Scientist: The target is translationally-controlled tumor protein: MIIYRDLISHDEMFSDVYKIREIADGLCLEVEGKMVSRTEGNIDDSLFGGNASAEGPEGEGPESTVITGVDIVMNHHLRETSFTKEAYKKYIKDYMKSIKCKLEEQRPERVKPFMTEAAEQIKHILANFKNYQFFIGENMNPDCMVALLDYREDGVTPYMIFFKDGLEMEKC
The starting minibinder is: NARLRRLLEFLRYLIRQLKEVVRQIATASGERRDALEEQRERIQRRIRKTKRFIQEAIAEMAQ

The two are predicted to dock like this:
Amino acid sequence: MIIYRDLISHDEMFSDVYKIREIADGLCLEVEGKMVSRTEGNIDDSLFGGNASAEGPEGEGPESTVITGVDIVMNHHLRETSFTKEAYKKYIKDYMKSIKCKLEEQRPERVKPFMTEAAEQIKHILANFKNYQFFIGENMNPDCMVALLDYREDGVTPYMIFFKDGLEMEKC
Amino acid sequence: NARLRRLLEFLRYLIRQLKEVVRQIATASGERRDALEEQRERIQRRIRKTKRFIQEAIAEMAQ
Repeated sequence: MIIYRDLISHDEMFSDVYKIREIADGLCLEVEGKMVSRTEGNIDDSLFGGNASAEGPEGEGPESTVITGVDIVMNHHLRETSFTKEAYKKYIKDYMKSIKCKLEEQRPERVKPFMTEAAEQIKHILANFKNYQFFIGENMNPDCMVALLDYREDGVTPYMIFFKDGLEMEKC
Repeated sequence: NARLRRLLEFLRYLIRQLKEVVRQIATASGERRDALEEQRERIQRRIRKTKRFIQEAIAEMAQ
């Protein structure tokens, strides 16, 4: 099994158990998930970024709580975060600069294609900004990759977008 | 109908997400509140789209 970790934080982001394809000329990995429902005996609000409601009807049975979510997010403890368009522009500029610096040290031939591909992908993200949800690794490092979530044209099949050059692979 | 069941389950999921974001907005301010308001709008758009898909699926079953 291959684990994909954030290059900066080392947070686990996803694994090779999902359908993965390259997009944006190899700049990004598109990871297809599914909506899953899981029955939990004790619901930890932090599992949903601290957002799970405990205000369900009183008197429900102890095993009746069902948690629905995106399998990638639940399996790897990804945390949802929020951006205004202006906050994202600031974040992504700094993030791409940090990845560029790592590429200059390790794969200098990748730097120029990376910057060209990144500029085009950022334009696409900003043009479609209202469609995305944003996720970060479990430790919520503010300098790390923000993965994007959207849905297929069927309206219910989730997929996530990760920057390939911001990931490291770990063989387990 | 499997598609209708998936759409209804997804709608329930979105409504739960909406309630949580609204709760967070109630105690947020400044730039964080602005970001949460955009997230709420995204969820509401997704809910409207999902309701449209549900209506289409029901109409197809009636044919």
Where do they meet?

Colleague: The structures and binding effects here are all computed, not measured. The binder's first helix lies against target Met35, Thr68, Gly69, Tyr151, Asp154 and Val156. Its second runs past target Glu80, Ser82 to Thr84, Phe129 to Tyr132, and Asp150 to Gly155. Each candidate changes binder residues in the incumbent, the best design so far.

Scientist: Do Arg3Gln and Leu7Met, in the first helix, strengthen predicted binding?

Colleague: No, it weakens. Gln3 loses arginine's hydrogen bond to the target's Asp154 backbone, and Met7 only grazes target Val156, where leucine was seated. Either loss could be responsible.

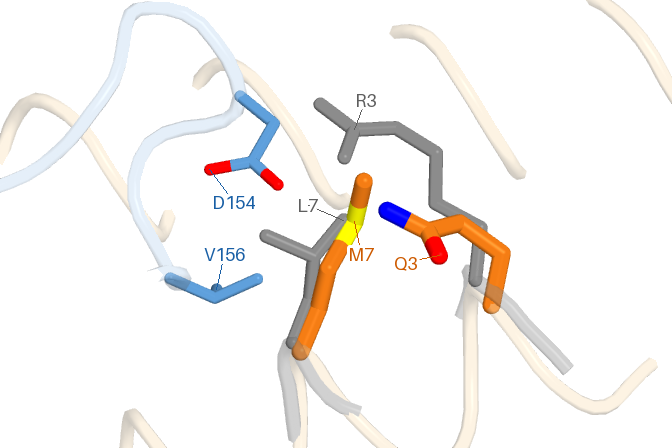
Arg3Gln and Leu7Met near Asp154 and Val156, with old side chains gray, new ones orange and target residues blue. In every panel, a dashed line is a polar contact in that particular model; some don't hold up in repeat predictions, and the text doesn't count them.

Scientist: Up, down or flat: predicted binding after Phe10Trp and Arg42Gln?

Colleague: Far down, with no reliable placement of the binder. Phe10, in the first helix, nestles against target Met35, Tyr151 and Val156; Arg42, in the second, bonds to the target backbone at Phe129 and Tyr132. Tryptophan may be too bulky, but the effects can't be separated.

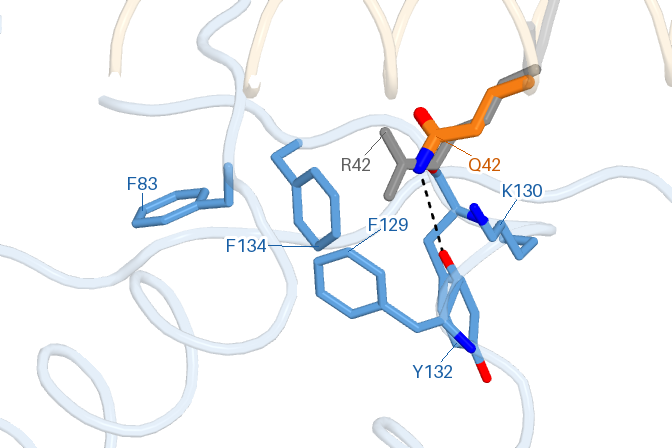
Arg42Gln near target Phe129, Lys130 and Tyr132.

Scientist: Is the target predicted to be bound less tightly after Arg3Tyr and Glu9Asp?

Colleague: No, more tightly, making this the incumbent. Tyr3 keeps the hydrogen bond to the target's Asp154 backbone, while the shorter Asp9, in the same helix, gives up faint contact with target Ser37 and Thr68. The contacts don't explain the gain.

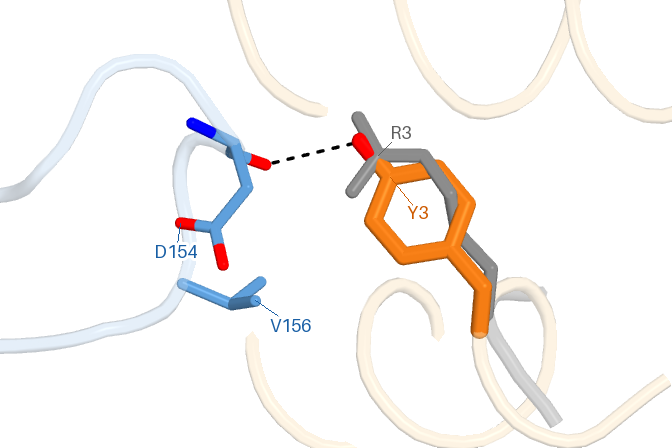
Arg3Tyr beside target Asp154 and Val156.

Scientist: What is the expected outcome of Tyr3Leu and Arg45Gln?

Colleague: Likely much impaired. Leucine's side chain cannot hydrogen-bond, and the link to target Asp154 disappears. In the second helix, Arg45 lies against target Lys130 and bonds to its backbone, whereas glutamine only brushes it. Both helices lose a hold.

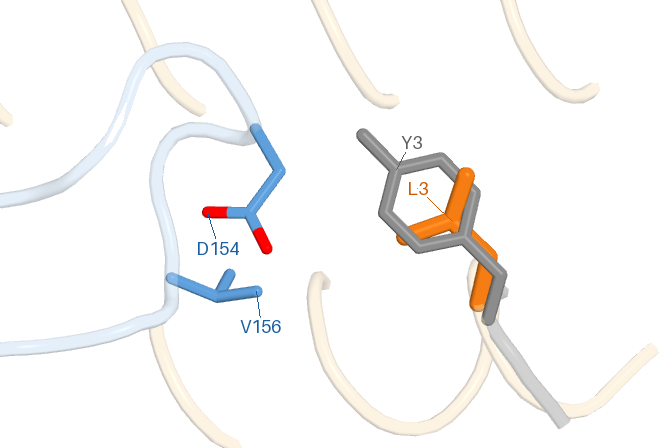
Tyr3Leu beside target Asp154 and Val156.

Scientist: Does the Gln17Asn and Lys19His candidate show enhanced predicted affinity?

Colleague: No, comparable, so the incumbent stays. In the first helix, Gln17 skims target Asn51 to Ser53 and Glu80, and asparagine skims just Asn51. Neither residue at binder position 19 engages the target, so little seems to be at stake.

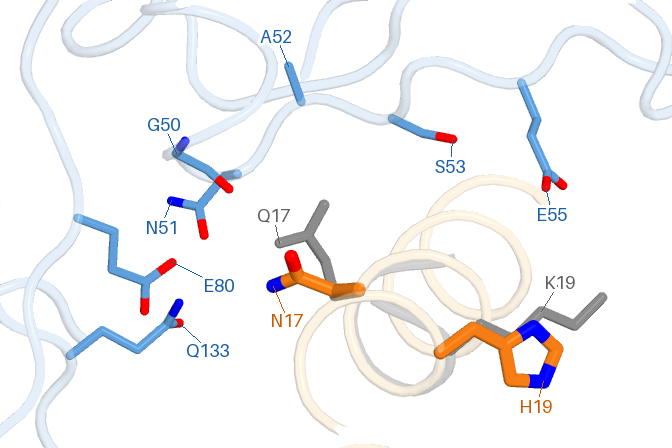
Gln17Asn and Lys19His, with target Asn51, Ala52, Ser53 and Glu80.

Scientist: Do Leu7His and Gln39Tyr bring stronger predicted binding?

Colleague: No, it weakens greatly. His7 stays against target Val156 and bonds to the Asp154 backbone, but binder Tyr3 loses its bond there. In the second helix, Tyr39 keeps glutamine's hydrogen bond to target Glu80, drops the one to Ser82 and leans on Gln133. New contacts can come at the expense of existing ones.

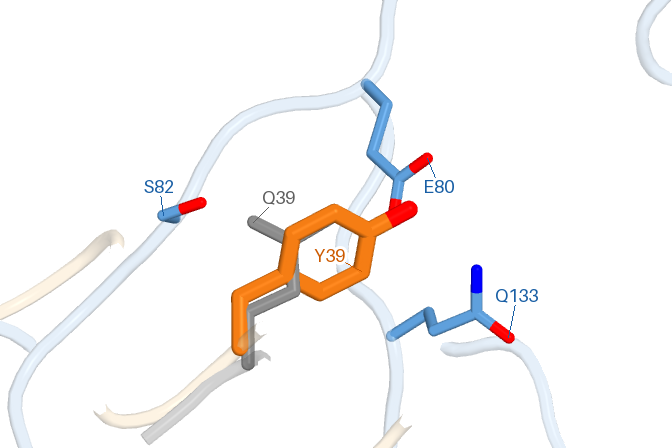
Gln39Tyr among target Glu80, Ser82 and Gln133.

Scientist: Which way does modelled binding go after Arg42Asn and Gln55Ala, in the second helix?

Colleague: Up, and both changes carry forward. In the incumbent, Arg42 bonds to the target backbone at Lys130 and Tyr132. Asn42 does the same, though it no longer rests against Lys130. A compact, neutral amide may suit backbone bonding beside a lysine. Binder position 55 is out of contact either way, but alanine favors helices and could contribute.

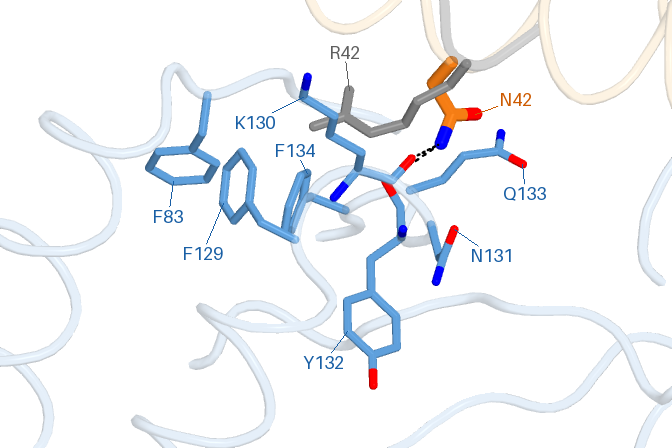
Arg42Asn beside target Lys130, Asn131 and Tyr132.

Scientist: Should we expect looser binding after Arg16Phe and Leu36Pro?

Colleague: Yes, looser. Arg16, in the first helix, hydrogen-bonds to the target's Val66 backbone, while phenylalanine finds no lasting partner. Binder position 36 grazes target Ser82 before and after, but proline may distort the second helix.

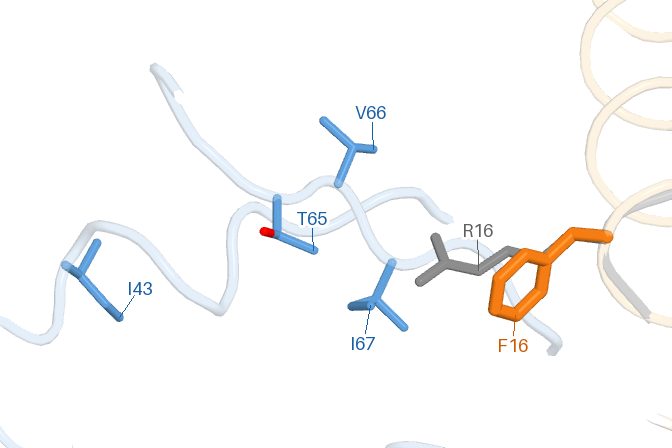
Arg16Phe near target Thr65, Val66 and Ile67.

Scientist: What is the forecast for Arg6Phe and Leu7Asp, in the first helix?

Colleague: Likely severely impaired, and the binder's position becomes uncertain. Phenylalanine cannot replace Arg6's hydrogen bond to target Thr157. Aspartate would put a charge where Leu7 meets the target's nonpolar Val156, near acidic Asp154, which is plausibly costly.

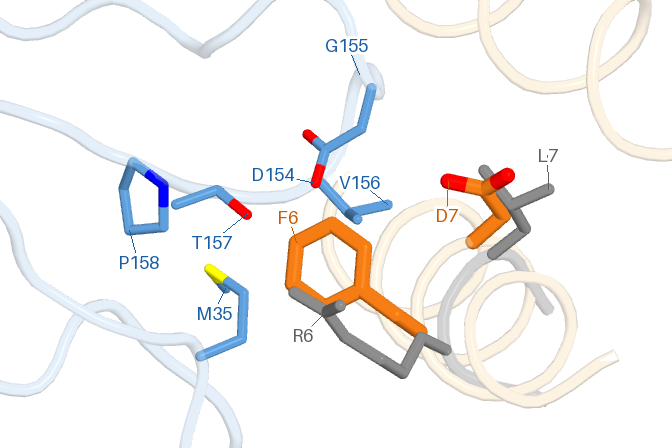
Arg6Phe and Leu7Asp laid onto the earlier design's pose, near target Asp154, Val156 and Thr157.

Scientist: Is modelled affinity enhanced with Arg16Trp and Arg45Glu?

Colleague: No, greatly diminished. Trp16 loses the bond to the target's Val66 backbone. Glu45 leaves target Lys130 despite their opposite charges, and binder Asn42 loses its bond to that backbone too. A new salt bridge from binder Arg6 to target Asp154 apparently doesn't compensate.

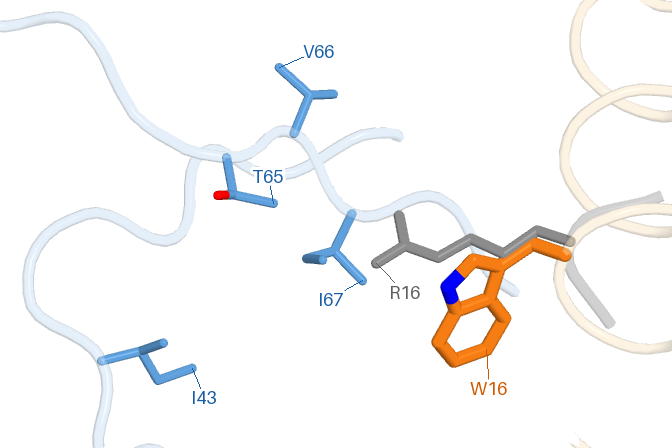
Arg16Trp near target Thr65, Val66 and Ile67.

Scientist: Do Tyr3Thr and Gln17Ser produce stronger computed binding?

Colleague: No, it weakens. Threonine has a hydroxyl but is probably too short to reach the target's Asp154 backbone, and that bond goes. Ser17 also gives up glutamine's faint contact with target Glu80.

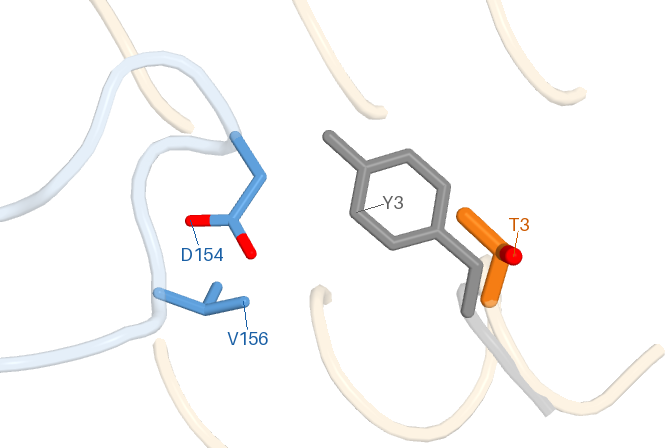
Tyr3Thr beside target Asp154 and Val156.

Scientist: Up, down or flat in the predictions: Arg6Glu and Gln39Ser?

Colleague: Flat, so neither is kept. Glu6 loses the bond to target Thr157 and just brushes Val156. Ser39 hydrogen-bonds to target Ser82, where the incumbent's glutamine bonds to Glu80. Arg6's bond seems dispensable, unless the changes offset each other.

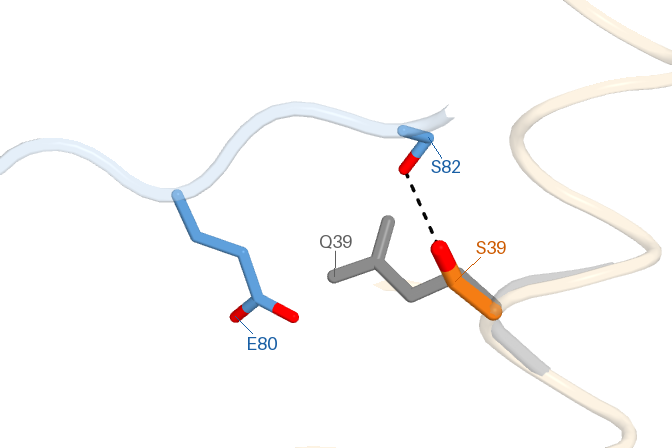
Gln39Ser beside target Glu80 and Ser82.

Scientist: Is the predicted hold looser after Ala35Asn and Asn42Glu, in the second helix?

Colleague: Yes, far looser, and no dependable arrangement emerges. Ala35 fits against target Ser82 and Phe83, where there may be little room for more. Glutamate, unlike Asn42, cannot donate side-chain hydrogen bonds to the target backbone at Lys130 and Tyr132. Either could matter.

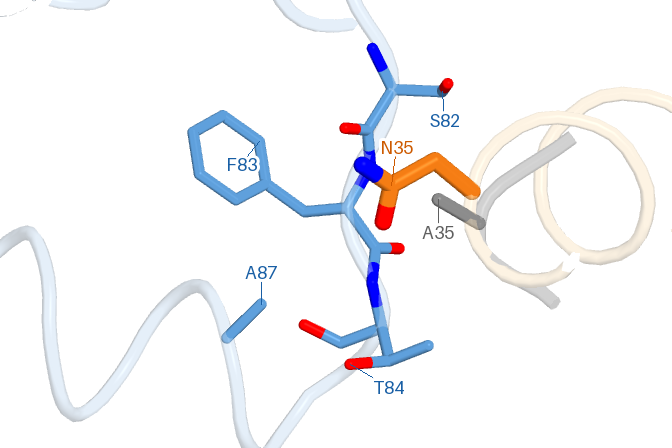
Ala35Asn laid onto the earlier design's pose, near target Ser82, Phe83 and Thr84.

Scientist: Give me the expected outcome of Gln17Leu and Arg46Trp.

Colleague: Likely heavily impaired. Arg46, in the second helix, forms a salt bridge with target Asp150, bonds to the Asn131 backbone and rests on Tyr151. In the candidate the binder sits differently, with Trp46 against target Phe83, Ile136 and Met140, and Leu17 also meeting Met140. That suggests the arginine helps fix the binder's position.

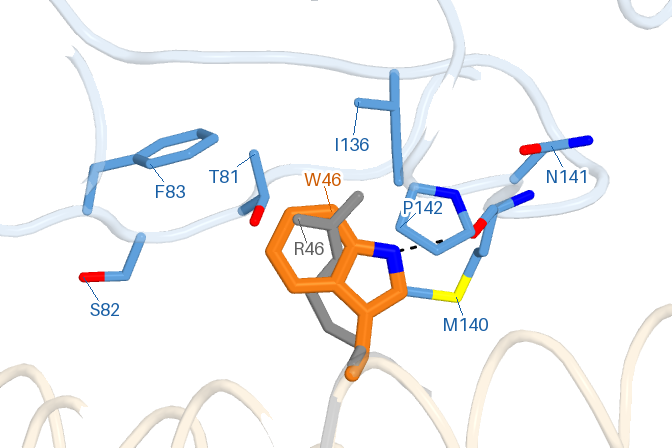
Arg46Trp, with the old binder laid onto the new pose, near target Phe83, Ile136 and Met140.

Scientist: Do Ala35Asn and Gln39Met enhance predicted affinity?

Colleague: No, it is sharply diminished. Asn35 adds hydrogen bonds to the target backbone at Ser82 and Thr84. Met39 lies against target Glu80 without glutamine's hydrogen bond, and binder Asn42 loses its bond to the target's Lys130 backbone. Both candidates with Asn35 fare poorly, though neither isolates it.

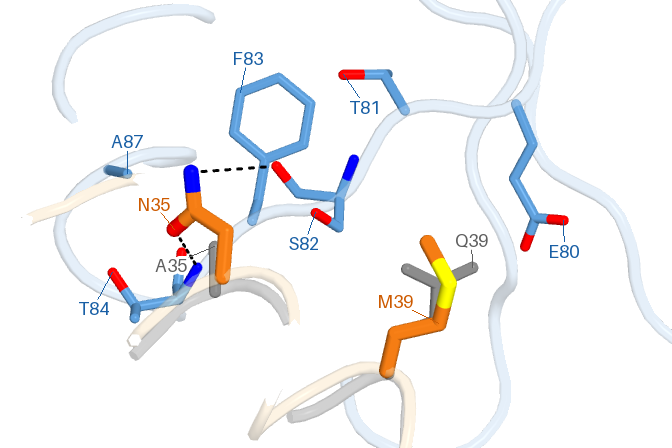
Ala35Asn and Gln39Met beside target Glu80, Ser82, Phe83 and Thr84.

Scientist: Is modelled binding stronger with Phe10Asn and Phe53Ile?

Colleague: No, much weaker, and the binder shifts. Asn10 bonds to the target backbone at Gly155 and Val156 but loses Tyr151. In the second helix, Ile53 only skims target Asp154 and Gly155, which phenylalanine covers. Binder Asn42 and Arg45 also lose their bonds to target Lys130. The rings may help seat both helices.

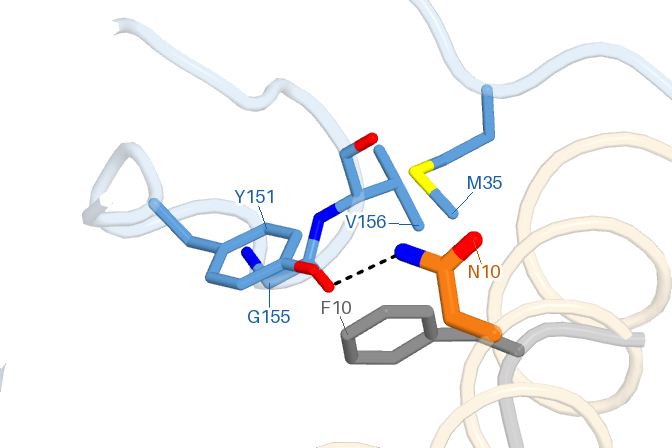
Phe10Asn among target Met35, Tyr151, Gly155 and Val156.

Scientist: Does computed binding rise, fall or hold after Leu36Gln and Phe53His?

Colleague: It holds, leaving the incumbent in place. Gln36 grazes target Ser82 just as leucine does. His53 still rests on target Asp154, though not Gly155, so another flat ring appears to serve here.

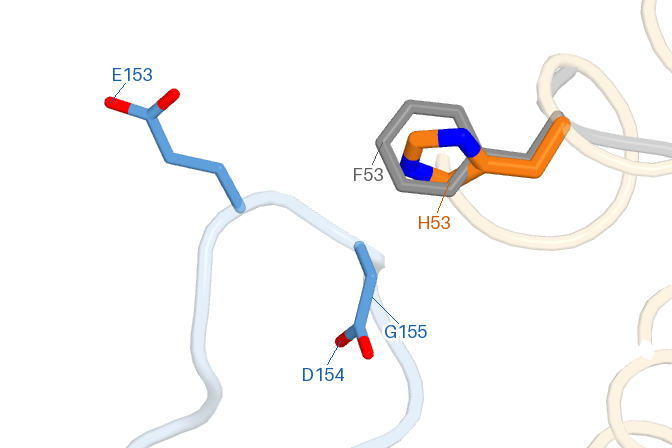
Phe53His beside target Glu153, Asp154 and Gly155.

Scientist: Will the target be bound less tightly, by prediction, after Tyr13Met and Arg45Val?

Colleague: Yes, far less, and the binder moves. Tyr13, in the first helix, covers target Met35, Thr68 and Gly69, whereas methionine meets Asn51 instead. Val45 loses target Lys130, and its branched side chain is also less suited to a helix. The blame could lie with either.

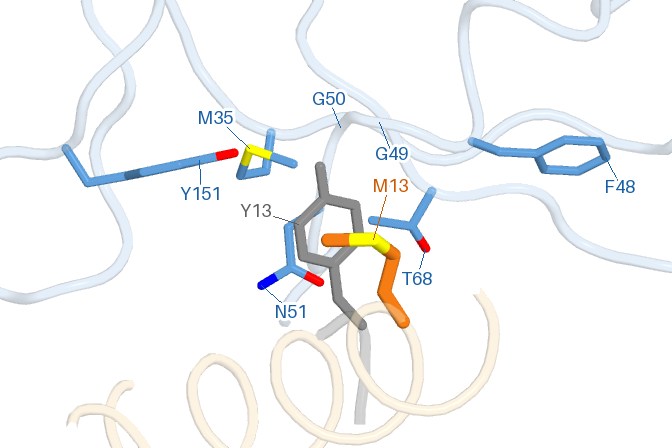
Tyr13Met near target Met35, Asn51 and Thr68.

Scientist: What is the expected outcome of Gln39Lys and Arg45Met?

Colleague: Likely improved, and both are kept. Lys39 replaces a hydrogen bond to target Glu80 with a salt bridge. Met45 only brushes target Lys130 and Asn131, but binder Glu38 and Glu41 now form salt bridges with Lys130. Removing a nearby positive charge may help those form, yet glutamine, glutamate and valine remove it too, and their candidates fare poorly. Credit belongs to the pair.

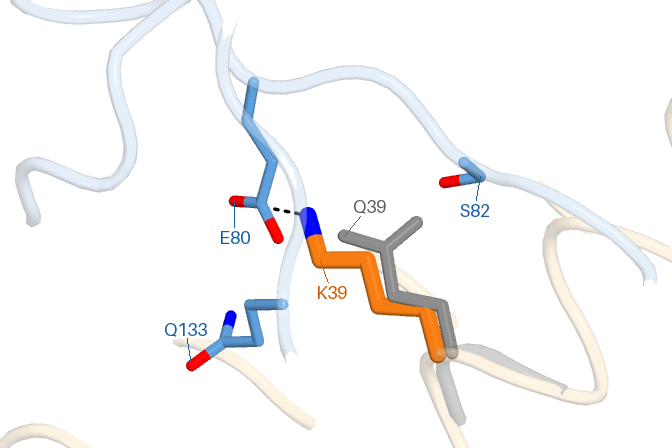
Gln39Lys beside target Glu80, Ser82 and Gln133.

Scientist: Which design comes out best overall?

Colleague: That one, carrying Arg3Tyr, Glu9Asp, Gln39Lys, Arg42Asn, Arg45Met and Gln55Ala. It is predicted to bind far better than the start, with a confidently modelled interface. Its sequence is: NAYLRRLLDFLRYLIRQLKEVVRQIATASGERRDALEEKRENIQMRIRKTKRFIAEAIAEMAQ

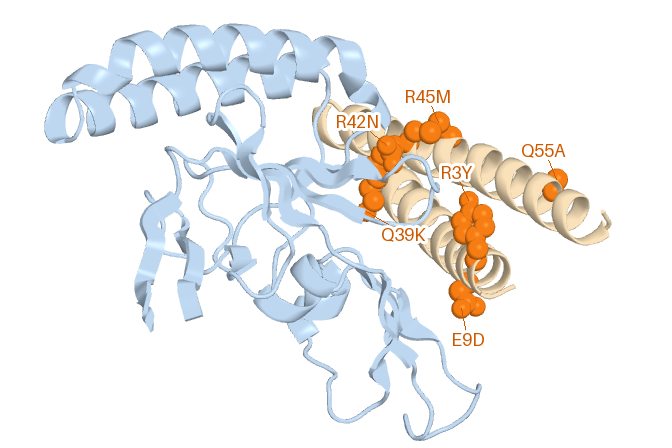
The final complex, target pale blue and binder pale orange, with side chains that differ from the start as orange spheres.

Scientist: So what does this target want from a binder?

Colleague: Changes come in pairs, so single-position preferences are inferences. On the first helix, the predictions favor a long hydrogen-bond donor, Tyr3, for the target's Asp154 backbone, and nonpolar Leu7 and Phe10 against target Val156, with Phe10 also covering Met35 and Tyr151. They favor keeping Tyr13 over target Met35 and Thr68, and Arg16, which ends up in a salt bridge with target Glu55.

On the second helix, they favor small Ala35 against target Ser82 and Phe83, positive Lys39 for Glu80, Asn42 for the backbone around Lys130, and Arg46 for Asp150. Binder Glu38 and Glu41 pair with target Lys130 when Lys39 and Met45 are present, and a flat ring at binder position 53 suits target Asp154.

The predictions argue against aromatic replacements for binder Arg16 or Arg46, an acid at position 7 or 42, proline within a helix, and new hydrogen bonds that come at the cost of established contacts.